The binder in this study covers a mostly helical surface of the PilT protein domain protein from Anabaena, where aliphatic and aromatic side chains lie beside an acidic stretch. It is a nanobody of 123 residues that reaches this surface mainly through its CDR1 and CDR3 loops.

Target sequence: MKYLLDTCVISEYVKKQPNQQVINWIDEQKESSLFISIITIAEIKKGIVKIEKSQPSRYQKLEQWLQKLAQRFKNRTLPLNENILDTWAKICGQSEAQGKKLPIMDSLIAATASAPPKNRKAKLRGG

Starting nanobody: QVQLVESGGGLVQAGGSLRLSCAASGSTSSISARGWYRQAPGKERELVAAIYDDGSIEYADSVKGRFTISRDNAKNTVYLQMNSLKPEDTAVYYCNFRRESMLSMEPYYKNYWGKGTPVTVSS

The two are predicted to dock like this:
Amino acid sequence: MKYLLDTCVISEYVKKQPNQQVINWIDEQKESSLFISIITIAEIKKGIVKIEKSQPSRYQKLEQWLQKLAQRFKNRTLPLNENILDTWAKICGQSEAQGKKLPIMDSLIAATASAPPKNRKAKLRGG
Amino acid sequence: QVQLVESGGGLVQAGGSLRLSCAASGSTSSISARGWYRQAPGKERELVAAIYDDGSIEYADSVKGRFTISRDNAKNTVYLQMNSLKPEDTAVYYCNFRRESMLSMEPYYKNYWGKGTPVTVSS
């Protein structure tokens, strides 16, 4: 089973008071079955940039952690492409027609998980 | 979660042999160390033998040359061959698996323990 981890799940490793059940669940999976979206990398970078001046020591620790994450997921970071954006438009268009507007980053991650990739299926299972 | 079940303990005369087995079920991803500990009555639990994921092996000085640790990855099983047993080897033997966290900012290990298998070596 392959899993696409959303930003909230993977960010648990860097919380000041992490949910240990979430961390244990991730650590129990085969690493080769875990994927992240390029959007998750961007969201993490945005959060790190926000604290560069106000928390420079934590900024440096988070930058080092992001480098570790990027290296470990070098071949398991899913791109944003036209197929995913087509899927995103369908998901969001159908949701808005039913009166529900999805947050853009969550819907892009959902479209990444739902889009028919040429050779894989990802499924999110959070703790 | 990893569940560990030990077997192979019992009563044996000094000089005899026993082979302990530890079968693991559940996820064994990121397990960095597998081993055996023992606790004699009134004593603290002590390391007997460990196999690390880099293939290195560690033995307590008191068992070197008499005990051999091995593993069968296909069966998720760790063995302890105990030869030339002495009365001082009498203890409850515990299997231990240690998982290393994949992405923690600080090193973090989670230990899993079996319920133990008693070994009694009579004179």
């Amino acid at each position: 089973m392959k899993y696409l981890l959303d930003t909230c799940v993977i960010s648990e490793y860097v919380k000041k008071q992490p949910n240990q059940q979430v961390i244990n669940w991730i650590d129990e999976q085969k690493e080769s079955s875990l994927f992240i979206s390029i959007i998750t990398i961007a969201e993490i970078k945005k959060g790190i940039v926000k604290i560069e001046k106000s928390q420079p020591s934590r900024y440096q620790k988070l930058e080092q952690w992001l480098q570790k994450l990027a290296q470990r997921f070098k071949n398991r970071t899913l791109p944003l492409n036209e197929n995913i954006l087509d899927t995103w438009a369908k998901i969001c268009g159908q949701s808005e027609a039913q009166g529900k507007k999805l947050p853009i980053m969550d819907s892009l991650i959902a479209a990444t998980a739902s889009a028919p990739p040429k050779n894989r299926k990802a499924k999110l299972r959070g703790g | 979660q990893v569940q560990l079940v030990e077997s192979g303990g019992g009563l044996v005369q000094a000089g005899g042999s026993l082979r302990l087995s530890c079968a693991a079920s559940g996820s064994t991803s990121s397990i960095s160390a597998r081993g055996w500990y023992r606790q004699a009555p009134g004593k603290e639990r002590e390391l007997v033998a460990a196999i690390y994921d880099d293939g290195s092996i560690e033995y307590a000085d008191s068992v070197k040359g008499r005990f051999t640790i091995s593993r069968d990855n296909a069966k998720n099983t760790v063995y302890l061959q105990m030869n030339s047993l002495k009365p001082e080897d009498t203890a409850v033997y515990y299997c231990n698996f240690r998982r290393e966290s994949m992405l923690s900012m600080e090193p973090y290990y989670k230990n899993y323990w079996g319920k133990g298998t008693p070994v009694t070596v009579s004179s």

Numbering runs sequentially along each chain, without an antibody numbering scheme. All structures and binding outcomes here come from computation, and none from measurement. Every mutation is in the nanobody, and each variant is built on and compared with the reference, the best design so far.

## Variant 1: Ser29Gly/Ser30Thr/Arg99Tyr

In CDR1, Ser29 hydrogen-bonds to the backbone of target Glu28, and Ser30 grazes target Asp27. In CDR3, Arg99 lies against both acids and forms a salt bridge with Glu28. Checked in silico, Ser29Gly/Ser30Thr/Arg99Tyr looks like a large downgrade. No reliable pose emerges, and the blame cannot be assigned to any one mutation.

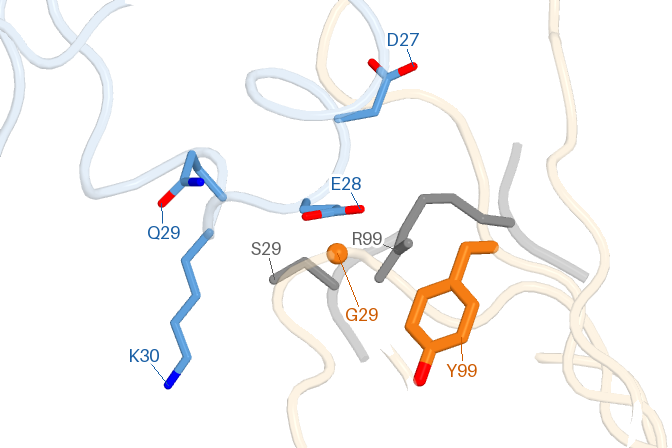
Ser29Gly and Arg99Tyr overlaid on the reference pose near target Asp27 to Lys30, with old side chains gray, new ones orange and target residues blue. Here and below, any dashes link polar atoms that lie close in one sampled model; the text follows the consensus of the predictions, so the two can differ.

## Variant 2: Met102Asn

Met102 in CDR3 packs against target Ile26, Asp27, Glu31 and Leu34, and its backbone hydrogen-bonds to Asp27. For Met102Asn, the predicted outcome is a large loss of affinity. The complex is no longer modelled with confidence. A short, polar amide probably cannot replace methionine's nonpolar packing.

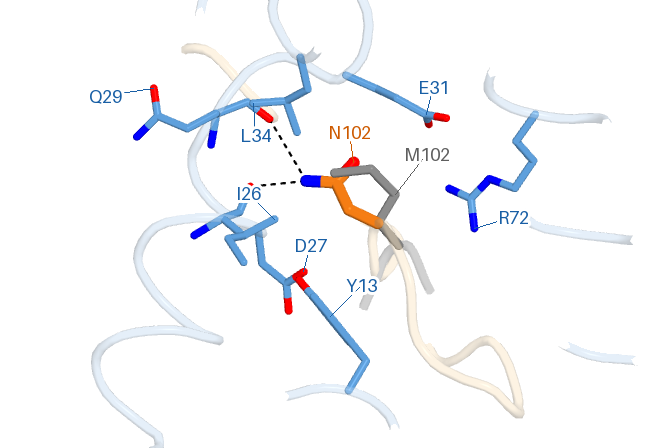
Met102Asn with target Ile26, Asp27, Glu31 and Leu34.

## Variant 3: Arg99Lys

Arg99 rests on target Asp27 and Glu28, pairing its charge with the latter. Introduce Arg99Lys and what you get is a steep decline in predicted binding, with no dependable pose. Lysine keeps the positive charge, so the reach or flat shape of arginine's guanidinium group may be what matters.

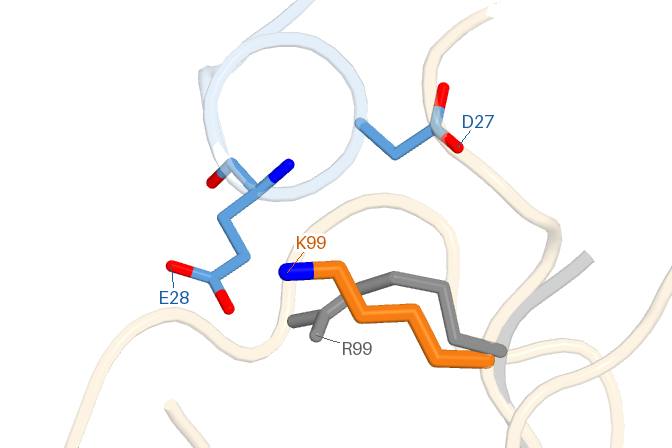
Arg99Lys overlaid on the reference pose beside target Asp27 and Glu28.

## Variant 4: Leu103Trp/Tyr108Gln/Lys110Leu

Within CDR3, Leu103 packs against target Tyr13, Leu69 and Arg72, Tyr108 leans on target Gln20, and Lys110 brushes target Asn24. In silico, Leu103Trp/Tyr108Gln/Lys110Leu looks like a major step down. Its placement is uncertain. Tryptophan may be too bulky, but the other mutations could equally be responsible.

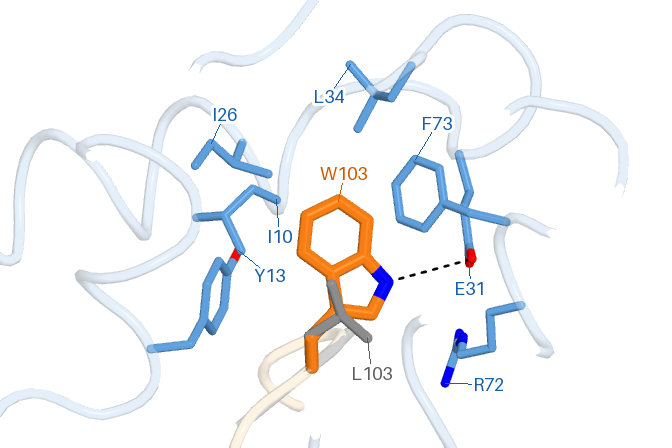
Leu103Trp among target Ile10, Tyr13, Ile26, Arg72 and Phe73.

## Variant 5: Ser29Tyr

Ser29 offers a hydrogen bond to the backbone of target Glu28. The prediction for Ser29Tyr is a gain of affinity, and this becomes the reference.

The tyrosine lies across target Glu28, Gln29 and Lys30, and its broad ring plausibly buries more surface than serine could. Binder Ser30 gains a hydrogen bond to the backbone of target Asp27, and binder Leu103 reaches target Ile10. Arg99 loses its packing and salt bridge with Glu28, so that ion pair appears dispensable.

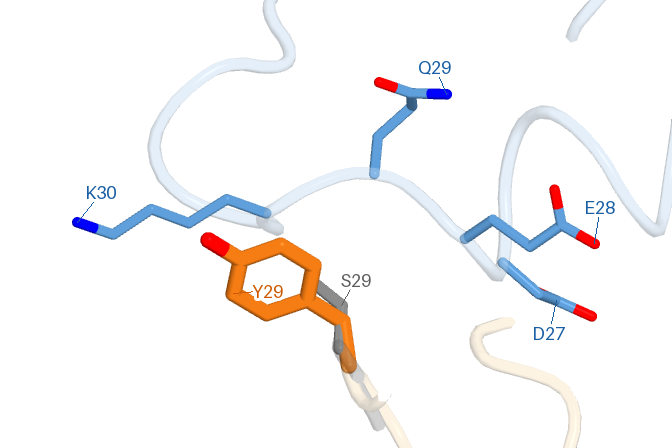
Ser29Tyr with target Asp27, Glu28, Gln29 and Lys30.

## Variant 6: Leu103Glu

Leu103 now sits among target Ile10, Tyr13, Lys68, Leu69, Arg72 and Phe73, with its backbone hydrogen-bonded to Trp65. Introduce Leu103Glu and modelled binding falls sharply. No credible pose remains. Despite the basic residues nearby, burying a carboxylate in this largely hydrophobic pocket is probably too costly.

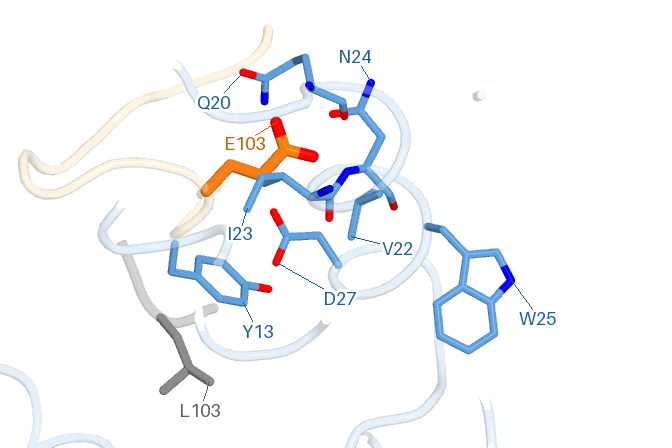
Leu103Glu overlaid on the reference pose, with target Tyr13, Gln20, Ile23 and Asp27.

## Variant 7: Met102Leu

Met102 still contacts target Ile26, Asp27, Glu31 and Leu34. Checked computationally, Met102Leu looks like a wash, and the reference stands.

Leucine keeps the backbone hydrogen bond and the packing on Asp27 and Glu31, but loses Ile26 and Leu34. Binder Arg99 regains target Glu28, while binder Leu103 leaves target Lys68. A similarly sized nonpolar residue seems to serve about equally well.

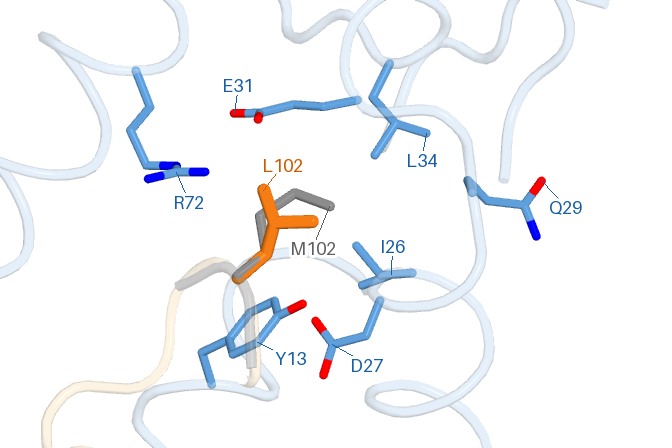
Met102Leu with target Ile26, Asp27, Glu31 and Leu34.

## Variant 8: Ser101Leu

Ser101 in CDR3 hydrogen-bonds to target Asp27. For Ser101Leu, the predicted outcome is a heavy loss of affinity. The model finds no convincing arrangement. Leucine removes the hydroxyl and puts nonpolar bulk beside a carboxylate, and either could be the cause.

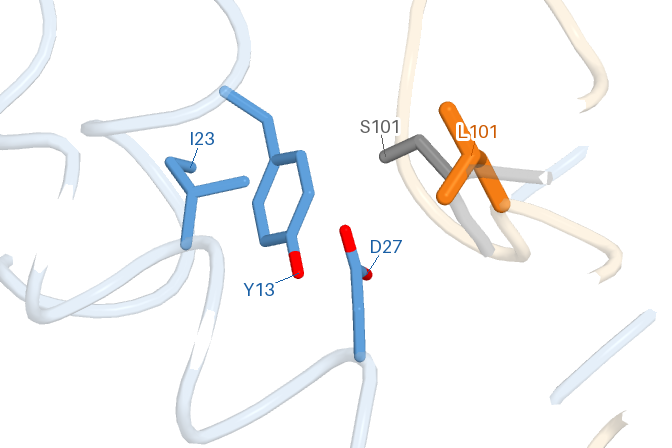
Ser101Leu near target Tyr13, Ile23 and Asp27.

## Variant 9: Met102Asp

Met102 lies between the target's nonpolar Ile26 and Leu34 and acidic Asp27 and Glu31. Introduce Met102Asp and you get a decline in predicted binding.

Aspartate trades that packing for a salt bridge with target Arg72 and a backbone hydrogen bond to Lys68. Binder Arg99 recovers its salt bridge and Met105 gains a backbone bond to target Tyr13, but binder Leu103 loses target Ile10 and Phe73, and Ser104 loses its bond to Lys68. The new polar contacts apparently fail to repay the lost packing, though they may explain why aspartate suffers less than asparagine did.

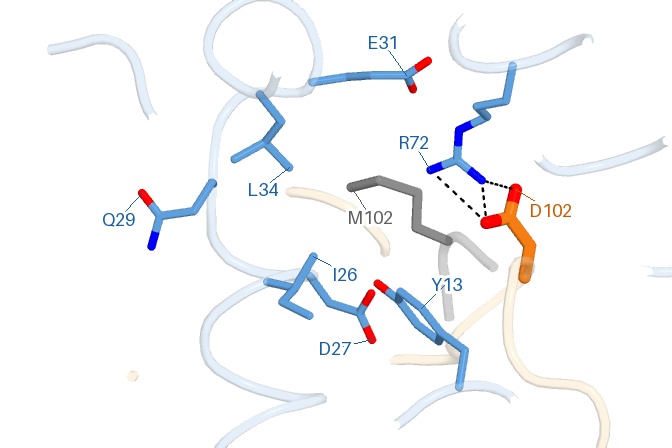
Met102Asp with target Ile26, Asp27, Glu31 and Arg72.

## Variant 10: Tyr29Thr/Leu103Glu/Met105Tyr

Tyr29 covers target Glu28 to Lys30, Leu103 occupies the hydrophobic pocket, and Met105 in CDR3 packs against target Val14, Lys61, Leu62 and Trp65. In silico, Tyr29Thr/Leu103Glu/Met105Tyr looks like a severe downgrade, without a trustworthy pose. Leu103Glu did as much alone, so we learn little about the other mutations.

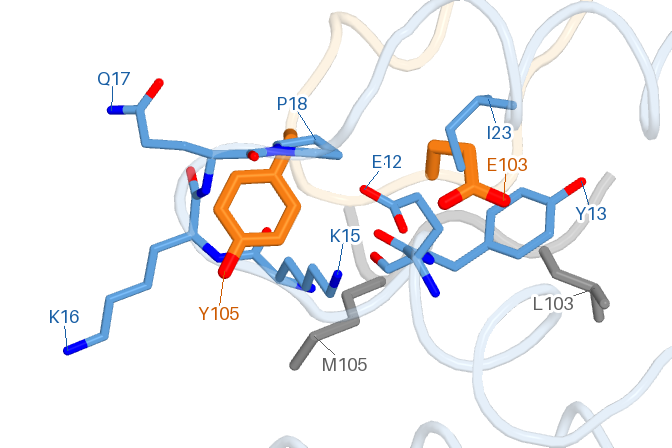
Met105Tyr and Leu103Glu overlaid on the reference pose, with target Glu12, Tyr13, Lys15 and Ile23.

## Variant 11: Ser30Leu/Leu103Val/Tyr108Phe

Ser30 hydrogen-bonds to the backbone of target Asp27, Leu103 sits in its pocket, and Tyr108 now only skims target Gln20. The prediction for Ser30Leu/Leu103Val/Tyr108Phe is a large loss of affinity. The binding geometry is unresolved. Valine may underfill the pocket, and leucine cannot make serine's side-chain hydrogen bond, but neither effect is isolated.

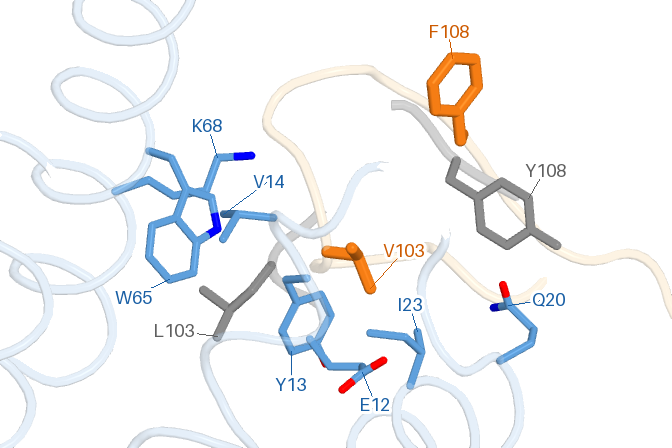
Leu103Val and Tyr108Phe overlaid on the reference pose near target Tyr13, Gln20, Trp65 and Lys68.

## Variant 12: Leu103Phe

Leu103 touches target Ile10, Tyr13, Lys68, Leu69, Arg72 and Phe73. Introduce Leu103Phe and what you get is a large improvement in predicted binding, making this the reference.

The ring keeps those neighbors except Lys68, retains the backbone bond to Trp65, and extends to Ile26, Glu31 and Leu34. It probably fills space that leucine left empty, with Tyr13 and Phe73 as aromatic partners. The gain comes even though binder Ser30 and Ser104 lose their hydrogen bonds to the target.

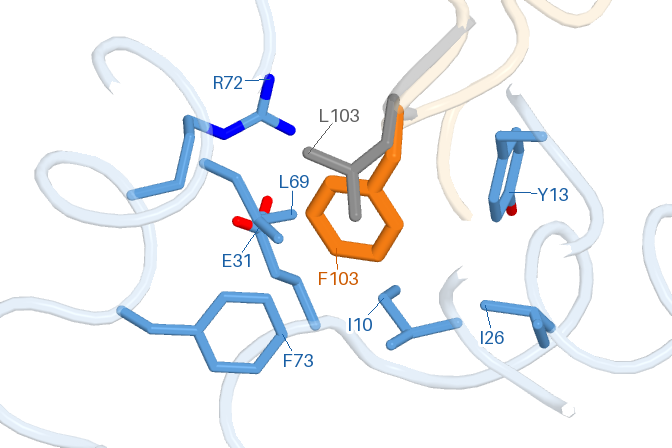
Leu103Phe among target Ile10, Tyr13, Ile26, Leu69, Arg72 and Phe73.

## Variant 13: Met102Leu

With Phe103 beside it, Met102 packs against target Ile26, Asp27 and Glu31, and its backbone hydrogen-bonds to Asp27 and Arg72. Checked in silico in this setting, Met102Leu looks like an even trade and is not adopted. Leucine reproduces all these contacts, suggesting that methionine's sulfur contributes nothing special.

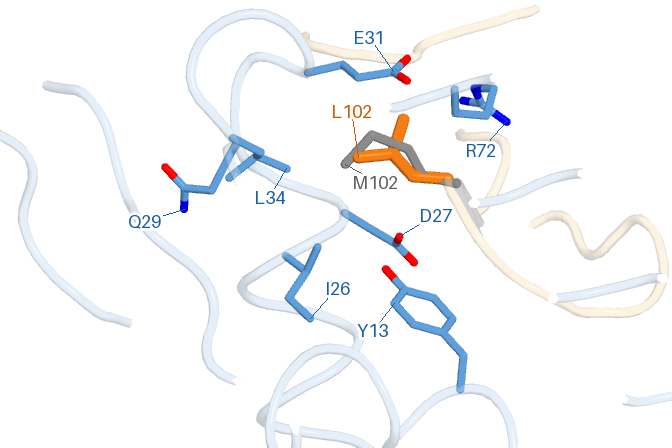
Met102Leu with target Ile26, Asp27, Glu31 and Arg72.

## Variant 14: Tyr29Lys/Ser104Asp/Met105Val

Tyr29 rests on target Gln29 and Lys30, Ser104 in CDR3 lightly touches target Tyr13 and Trp65, and Met105 lies against target Val14, Lys61, Leu62 and Trp65. For Tyr29Lys/Ser104Asp/Met105Val, the predicted outcome is a drastic loss of affinity. No pose is well supported. Lysine near target Lys30, aspartate near aromatic rings and a shortened side chain at 105 are all possible causes.

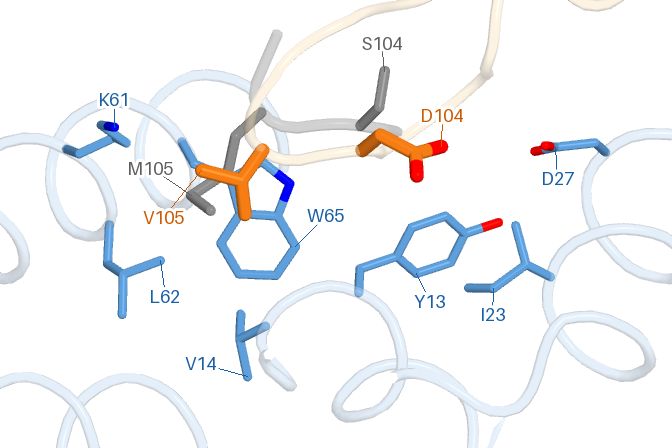
Met105Val and Ser104Asp near target Tyr13, Val14, Lys61, Leu62 and Trp65.

## Variant 15: Ser101Arg

Ser101 retains its hydrogen bond to target Asp27. Introduce Ser101Arg and modelled binding declines.

Arginine forms a salt bridge with Asp27, hydrogen-bonds to target Gln20 and Asn24, and packs against Tyr13, Ile23 and Asp27. These richer contacts do not explain the loss. Taken with Ser101Leu, the result suggests that the position prefers a small polar residue.

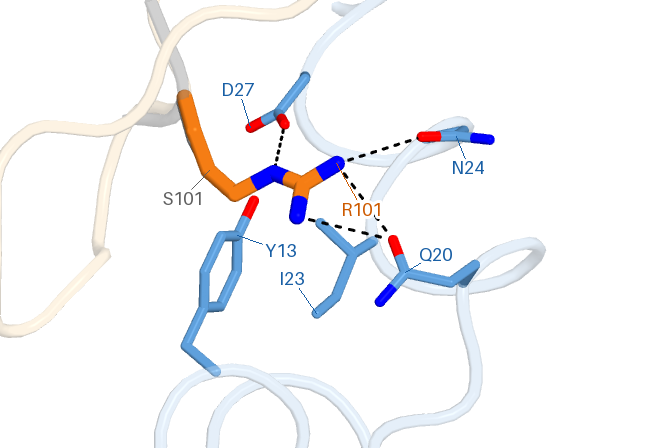
Ser101Arg with target Tyr13, Gln20, Ile23, Asn24 and Asp27.

## Variant 16: Phe103Ile

Phe103 spans the target pocket from Ile10 and Tyr13 to Leu34 and Phe73. Computationally, Phe103Ile looks like a large downgrade.

Isoleucine holds on to Tyr13, Leu69, Arg72, Phe73 and the backbone bond to Trp65, but loses Ile10, Ile26, Glu31 and Leu34. Binder Ser30 and Ser104 recover their hydrogen bonds, yet the design still suffers. Filling the pocket seems to matter more than those bonds.

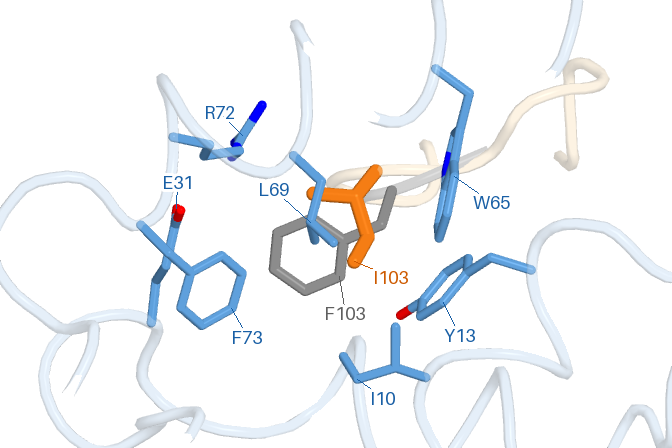
Phe103Ile among target Ile10, Tyr13, Leu69, Arg72 and Phe73.

## Variant 17: Ser30Asn/Met102Leu/Met105Leu

Ser30 makes only glancing contact with target Asp27. Met102 packs on target Ile26, Asp27 and Glu31, and Met105 on target Val14, Lys61, Leu62 and Trp65. The prediction for Ser30Asn/Met102Leu/Met105Leu is a gain of affinity, and all three are kept.

Asn30 hydrogen-bonds to the backbone of target Asp27 and Gln29. Leu102 preserves methionine's contacts, and Leu105 keeps all but Leu62. Since Met102Leu alone was neutral, the gain plausibly involves Asn30, Leu105 or the combination, but their shares cannot be separated.

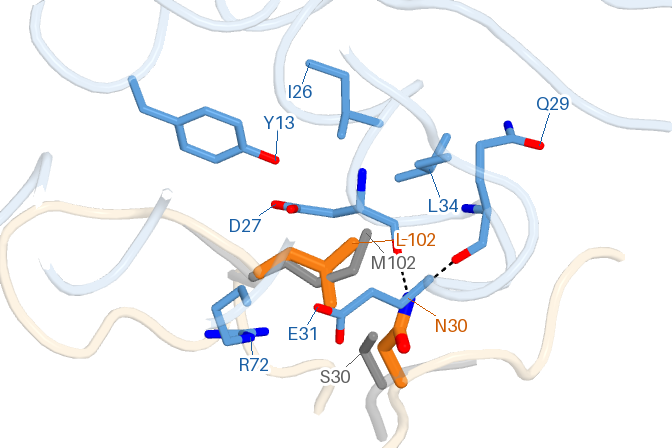
Met102Leu and Ser30Asn with target Ile26, Asp27, Gln29, Glu31 and Arg72.

## What the target asks of a binder

The best design overall is variant 17, which carries Ser29Tyr/Ser30Asn/Met102Leu/Leu103Phe/Met105Leu. Its interface is modelled with confidence, and its predicted binding is far better than that of the starting nanobody.

Final nanobody: QVQLVESGGGLVQAGGSLRLSCAASGSTYNISARGWYRQAPGKERELVAAIYDDGSIEYADSVKGRFTISRDNAKNTVYLQMNSLKPEDTAVYYCNFRRESLFSLEPYYKNYWGKGTPVTVSS

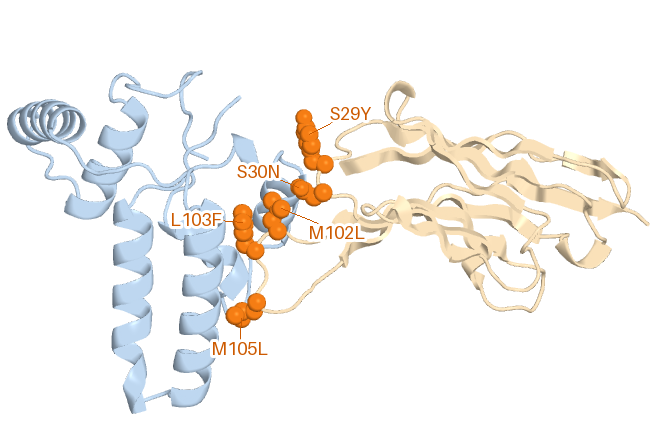
The whole final complex, with the target pale blue, the binder pale orange and side chains that differ from the start as orange spheres.

The predictions favor, above all, phenylalanine at binder position 103, filling the pocket formed by target Ile10, Tyr13, Ile26, Leu34, Leu69 and Phe73. On either side they favor medium-sized nonpolar residues: methionine or leucine at 102, against target Ile26, Asp27 and Glu31, and at 105, against target Val14, Lys61 and Trp65.

Along the target's acidic edge, they favor keeping binder Arg99 and the small, hydrogen-bonding Ser101. In CDR1 they favor tyrosine at 29, lying over target Glu28 to Lys30. Asparagine at 30 suits the neighboring target backbone, although its benefit is never tested alone.

They disfavor glutamate or a smaller aliphatic residue at 103, short polar residues at 102, bulk at 101 and lysine at 99. On this surface, added salt bridges and hydrogen bonds are not predicted to make up for lost hydrophobic packing.